The target is a bacterial PIN domain-containing protein, possibly a single domain of a longer chain.

Target sequence: MILVDTNIIIDFWKQPSEKYKKVFMNEDIAICGIVIAELIHGAKTEKEIKKIIEALDCFTFLNISEKDWFEIGKLLNKLKNKGLNFPFQDGVLSYLAIKNNFAIWTNDKHFDLIQKNIQKLKIYKID

Starting nanobody (VHH), numbered sequentially along the chain: QVQLVESGGGLVQAGGSLRLSCAASGSDPNYNVFGWYRQAPGKQRELVAAIGRLGTAYYADSVKGRFTISRDNAKNTVYLQMNSLKPGDTAVYYCNLARNFRSLGGGYWGQGTQVTVSS

Computed backbone of the complex, before any changes:
Amino acid sequence: MILVDTNIIIDFWKQPSEKYKKVFMNEDIAICGIVIAELIHGAKTEKEIKKIIEALDCFTFLNISEKDWFEIGKLLNKLKNKGLNFPFQDGVLSYLAIKNNFAIWTNDKHFDLIQKNIQKLKIYKID
Amino acid sequence: QVQLVESGGGLVQAGGSLRLSCAASGSDPNYNVFGWYRQAPGKQRELVAAIGRLGTAYYADSVKGRFTISRDNAKNTVYLQMNSLKPGDTAVYYCNLARNFRSLGGGYWGQGTQVTVSS
Repeated sequence: MILVDTNIIIDFWKQPSEKYKKVFMNEDIAICGIVIAELIHGAKTEKEIKKIIEALDCFTFLNISEKDWFEIGKLLNKLKNKGLNFPFQDGVLSYLAIKNNFAIWTNDKHFDLIQKNIQKLKIYKID
Repeated sequence: QVQLVESGGGLVQAGGSLRLSCAASGSDPNYNVFGWYRQAPGKQRELVAAIGRLGTAYYADSVKGRFTISRDNAKNTVYLQMNSLKPGDTAVYYCNLARNFRSLGGGYWGQGTQVTVSS
């Protein structure tokens, strides 16, 4: 199963490539609350919000418990102590991917550096 | 682990109504789609209706306009309101909990509840 970041979904909606179409058609896709909030925040109309909700209801949703928030904080703190300061949302996505044993689908190279420091992190590479 | 328990089946005359319920006990955060399936004697199990966590619903053509699927996320329960019942709706109705719409028919299953529609 693949955990997607917000920009993968935005890029697909703006300009669907055949490679992206194959992944969305053939793979099980997961999203988290940050991705939902960012997509809805970027919408301009109620009609767009409704379409976003319907599109996202097809994907697996990953919840975040209170315990998970503590673990996300610990992960980001560990990386900071190694001199690595990442956006908060990258910590959330990385934690969820590790916890669920999912691969992250992203074009953000920050995750390659996170993976060097947290070897359990899997990154989905589109072929 | 999730256990699914259906209720609300029974005997009803044609044109009548029944409301099925399926309560999920336990949790699995990766399972987000409820489905209702039915199986008549000697036939294959078929998808009747499905509903996503945000309320997006699917219906089989044979029940569209007569059946309504809904869910209560606070109670972890899915419902199937069945109106204008026909003898052809006679079946065992099964609750399914799947990861997503693509994986309907996998995951967790209830034991089923009998619905019998007399003419």

All structures and outcomes here are computed rather than measured, with changes in binding reflecting how a structure prediction model rates each variant's interface.

In the first round, the Arg53→Tyr substitution in the binder's CDR2 increases its predicted affinity for the target. Both side chains lie against target Phe61, and both residues hydrogen-bond through their backbone to target Asp57. Tyrosine gives up arginine's bond to the backbone of target Phe59, but an uncharged ring may be a better neighbor for Phe61. Elsewhere, binder Asn30 gains a hydrogen bond to target Asn100. Binder Arg102 gains one to the backbone of target Phe24, while losing its packing on Asn26 and its salt bridge with Asp28. Tyr53 is carried forward.

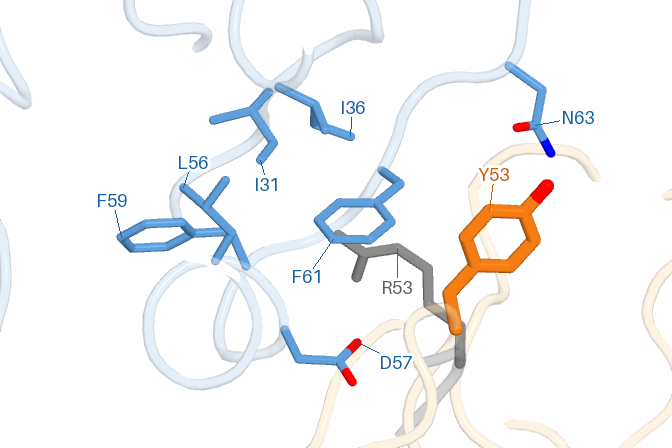
Arg53→Tyr near target Asp57, Phe59 and Phe61, with the old side chain in gray, the new one in orange and target residues in blue. Only one of the repeated predictions is pictured each time, with dashes for its possible hydrogen bonds; the description keeps to bonds found in a majority of the models.

After Arg102→Tyr in CDR3, the predicted affinity is lower than that of the running best. The arginine hydrogen-bonds to the backbone of target Phe24, Met25 and Glu27 and rests against Met25, whereas the tyrosine only grazes target Cys58. The bond from binder Asn30 to target Asn100 also disappears. Backbone carbonyls and nearby acidic residues probably suit a flexible, positive side chain better than a rigid ring. Arg102 stays.

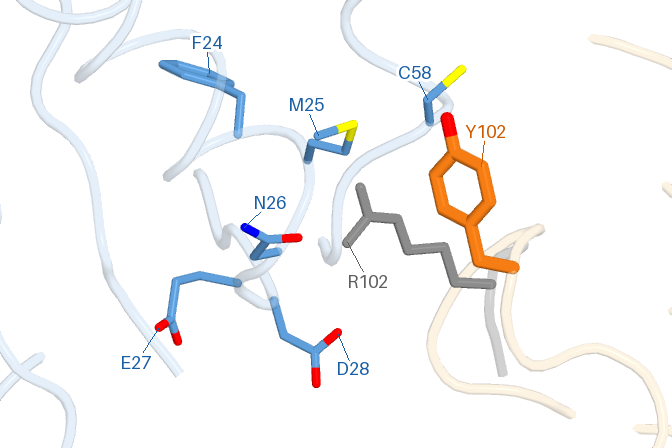
Arg102→Tyr with target Phe24, Met25, Glu27 and Cys58.

Expected effect on affinity of Tyr53→Ile: essentially none. Isoleucine keeps both the backbone bond to target Asp57 and the packing against Phe61, and the neighboring binder Leu54 adds a contact with target Leu56. This suggests that a nonpolar surface is enough at position 53, without a ring or a hydroxyl. The running best keeps its tyrosine.

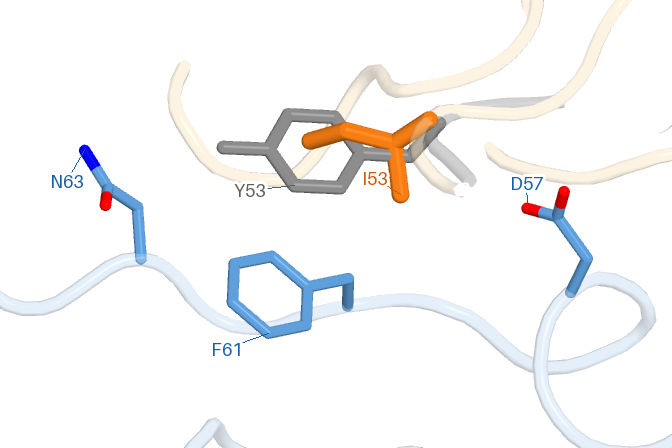
Tyr53→Ile with target Asp57, Phe61 and Asn63.

In the next round, Pro29→Ser/Ala57→Gly raises predicted binding. In CDR1, Pro29 merely rests against target Asn63, while Ser29 forms a backbone-to-backbone hydrogen bond with it. Unlike proline, serine has a backbone NH and more freedom to turn, either of which could allow this bond. Binder Asn32 also gains a hydrogen bond to Asn63, though it stops packing on target Phe61. Binder position 57, in CDR2, makes no lasting contact as alanine or glycine, but could still affect the shape of its loop. Neither substitution is tested alone, so the gain belongs to the pair, and both join the running best.

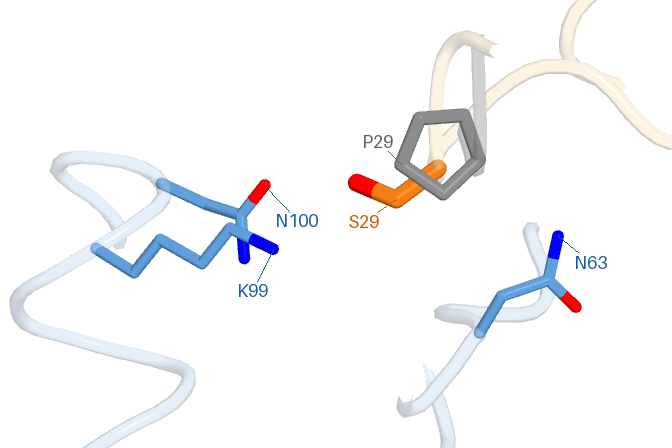
Pro29→Ser with target Asn63, Lys99 and Asn100.

If we introduce Gly106→Asp, we see about the same predicted binding. Neither residue at this CDR3 position makes a sustained contact with the target, which is probably why the added bulk and charge matter so little. The substitution is not kept.

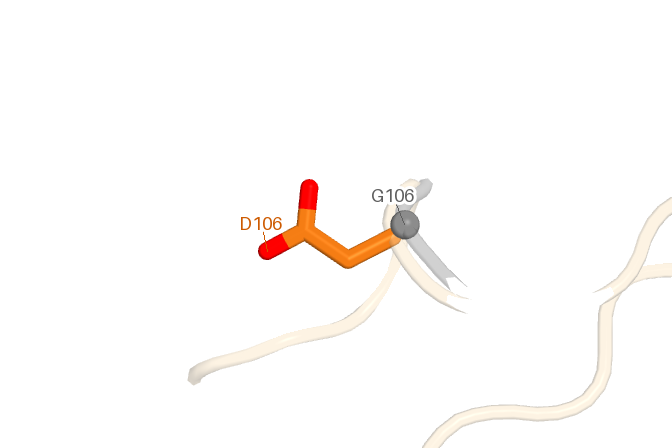
Gly106→Asp, with no target residue close enough to be drawn.

For Gly52→Leu, the predicted verdict is a large loss. Gly52 only brushes target Asp57, but it comes just before binder residues 53 to 56, whose backbone forms hydrogen bonds with that aspartate. With leucine, the model cannot place the binder reliably, so there are no new contacts to read. A likely explanation is that a bulky side chain crowds the loop where it closes around Asp57. Gly52 stays.

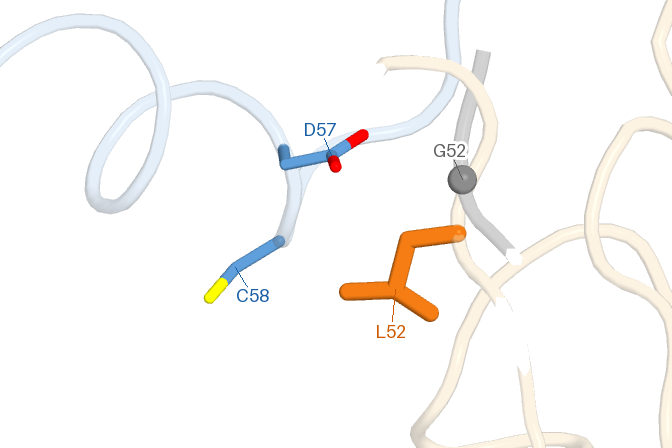
Gly52→Leu with target Asp57 and Cys58.

Within the binder's CDR2, the Thr56→Lys change greatly decreases predicted affinity. Thr56 hydrogen-bonds to target Asp57 through both its backbone and its side chain, and also packs against it. The lysine variant has no dependable binding pose. Although lysine is opposite in charge to the aspartate, its long chain probably cannot reproduce the close fit of a short hydroxyl side chain. The running best is unchanged.

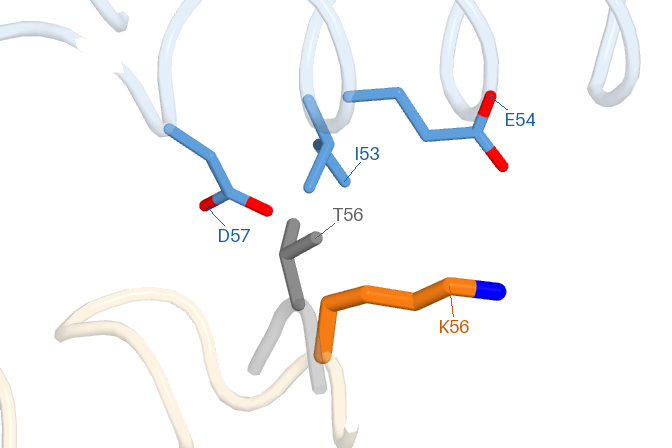
Thr56→Lys with target Ile53, Glu54 and Asp57.

After Tyr53→Phe/Leu54→Asp, the predicted affinity is much lower. In the running best, Tyr53 lies against target Phe61 and Leu54 nestles against target Ile36, Ile53 and Asp57. For the variant, the model settles on no convincing arrangement. Aspartate at binder position 54 would put a negative charge beside two isoleucines and another aspartate, while phenylalanine removes only a hydroxyl. That makes Leu54→Asp the likelier cause on chemical grounds, but the round does not separate the two, and both are dropped.

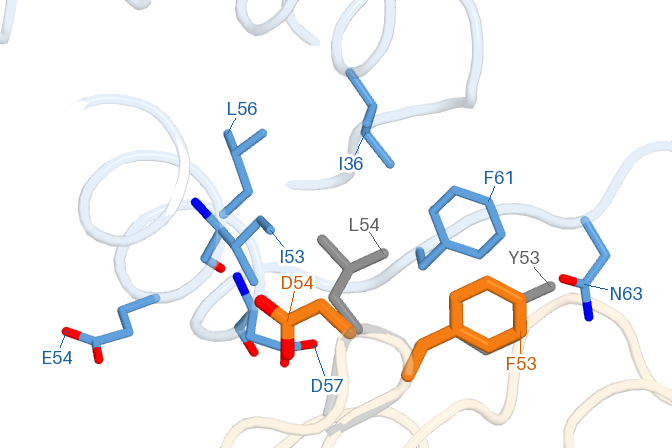
Tyr53→Phe/Leu54→Asp laid onto the earlier design's pose, with target Ile36, Ile53, Asp57 and Phe61.

Expected effect on affinity of Gly52→Asn: strongly detrimental. The light contact between glycine and target Asp57 again gives way to a complex that cannot be modelled with confidence. Since polar asparagine fares as poorly as nonpolar leucine, the position probably needs glycine's small size or its backbone freedom. Gly52 is retained.

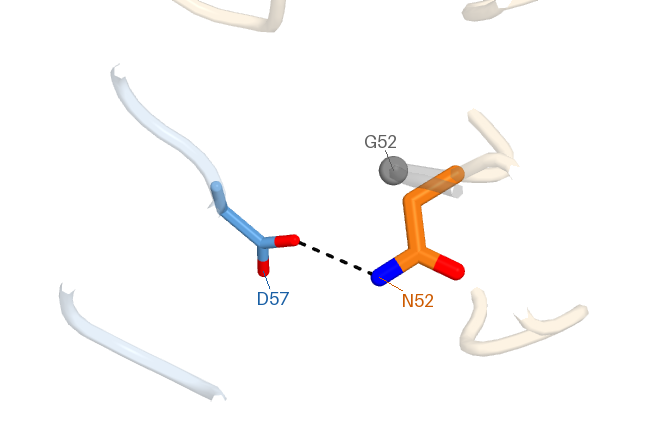
Gly52→Asn beside target Asp57.

Here Tyr53→Arg, which restores the starting residue, lowers predicted binding. Arginine keeps the backbone bond to target Asp57 and the contact with Phe61, but binder Ser29 and Asn32 both lose their hydrogen bonds to target Asn63. In exchange, Asn32 packs on Phe61, and binder Arg102 packs on target Asn26 and bonds to its backbone, which apparently does not compensate. Tyrosine now outperforms arginine in two backgrounds and isoleucine matches it in one, suggesting that an uncharged residue suits this spot. Tyr53 stays.

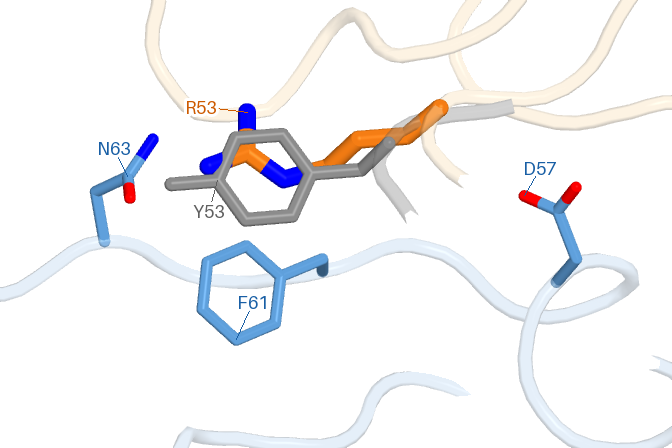
Tyr53→Arg with target Asp57, Phe61 and Asn63.

If we introduce Arg102→Lys, predicted binding holds roughly steady. In the running best, Arg102 hydrogen-bonds to the backbone of target Met25, whereas lysine makes only glancing contact with Phe24 and Met25. That bond therefore seems dispensable. With lysine tolerated and tyrosine disfavored, what counts may be a flexible positive side chain near target Glu27 and Asp28. The running best keeps Arg102.

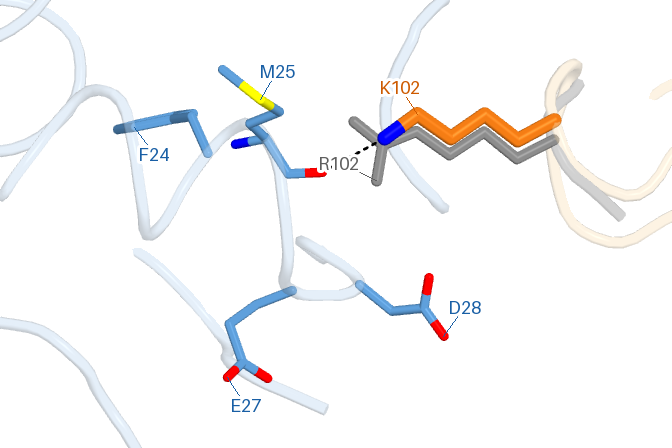
Arg102→Lys with target Phe24, Met25, Glu27 and Asp28.

For Asn30→Ile, the predicted verdict is a gain. At this stage Asn30, in CDR1, leans on target Leu62, while isoleucine packs against target Thr60 and Phe102 instead. A nonpolar side chain is plausibly a better match for the threonine's methyl group and the phenylalanine's ring. Binder Asn32 also regains its packing on target Phe61, and binder Arg99 now lies against target Met1 and forms a salt bridge with Asp28, so some of the benefit may be indirect. Ile30 enters the running best.

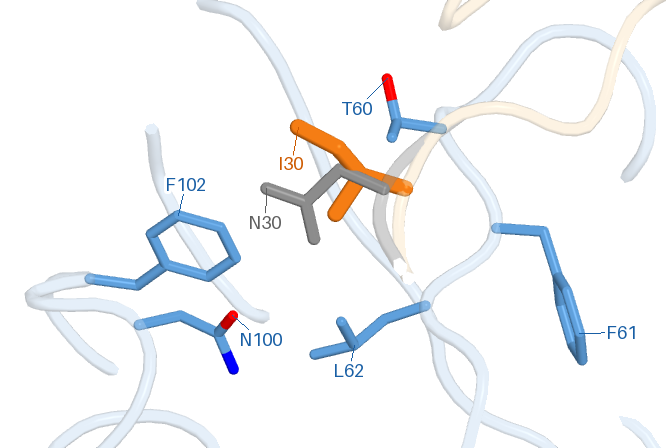
Asn30→Ile with target Thr60, Leu62 and Phe102.

Within the binder, the Leu54→Ile change sharply decreases predicted affinity. Isoleucine retains leucine's packing on target Ile36, Ile53 and Asp57 and its backbone bond to Asp57, and even adds a contact with target Leu56. The contacts thus do not explain the loss. One possibility is that branching next to the backbone strains this part of CDR2. Leu54 stays.

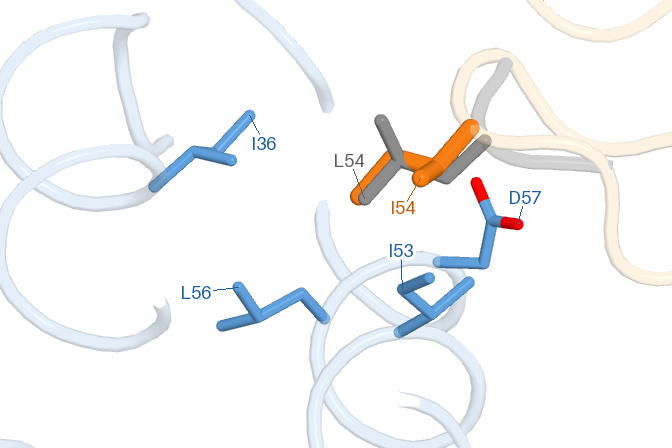
Leu54→Ile with target Ile36, Ile53, Leu56 and Asp57.

After Asn32→Asp in CDR1, the predicted affinity is far lower. Both residues pack on target Phe61 and hydrogen-bond to its backbone, but only asparagine also bonds to target Asn63. Binder Ser29 loses its own bond to Asn63 as well, and binder Ile30 comes away from target Thr60. Aspartate has nearly the same shape but carries a charge and lacks the amide's hydrogen donor, which suggests that the neutral amide helps seat all of CDR1. Asn32 is retained.

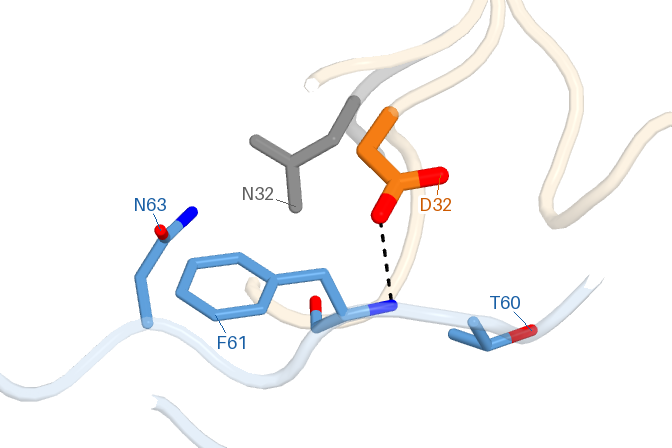
Asn32→Asp with target Thr60, Phe61 and Asn63.

Expected effect on affinity of Arg99→Asn: detrimental. This CDR3 arginine packs along target Met1 and pairs with Asp28, while asparagine makes only faint contact with target Met1, Thr60 and Phe61. The shorter, neutral side chain cannot form the salt bridge and offers less surface for packing, which probably accounts for the drop. Arg99 stays.

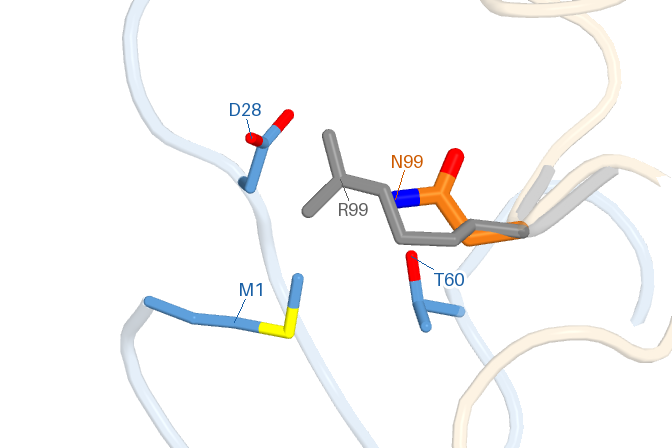
Arg99→Asn with target Met1, Asp28 and Thr60.

The best design overall carries Pro29→Ser/Asn30→Ile/Arg53→Tyr/Ala57→Gly. It is predicted to bind much better than the starting nanobody, although confidence in its modelled interface is only moderate.

Final sequence: QVQLVESGGGLVQAGGSLRLSCAASGSDSIYNVFGWYRQAPGKQRELVAAIGYLGTGYYADSVKGRFTISRDNAKNTVYLQMNSLKPGDTAVYYCNLARNFRSLGGGYWGQGTQVTVSS

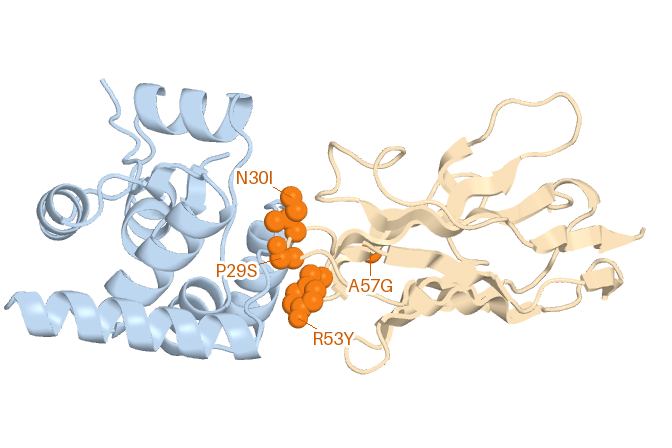
The whole final complex, with the target in pale blue, the binder in pale orange and the side chains that differ from the start as orange spheres.

Against this target, the predictions favor a CDR2 that fits closely around target Asp57, bonding to it through the backbone of binder residues 53 to 56. That loop does best with glycine at 52, an uncharged packing residue such as tyrosine or isoleucine at 53 against target Phe61, leucine at 54 against target Ile36 and Ile53, and threonine at 56. In CDR1, they favor isoleucine at 30 against target Thr60 and Phe102, and a neutral asparagine at 32 linking target Phe61 and Asn63. Ser29 adds a backbone bond to Asn63, though its benefit is seen only together with binder Gly57. In CDR3, they favor arginine at 99 for target Met1 and Asp28, and arginine or lysine at 102 near target Met25. Binder Asn100 and Phe101 also contact target Thr60 and Asp57, respectively, but their preferences are untested.

The predictions argue most strongly against adding a side chain such as leucine or asparagine at binder position 52, lysine at 56, aspartate at 32, the Phe53/Asp54 pair, and even the conservative isoleucine at 54. They also disfavor, less severely, arginine at 53, asparagine at 99 and tyrosine at 102.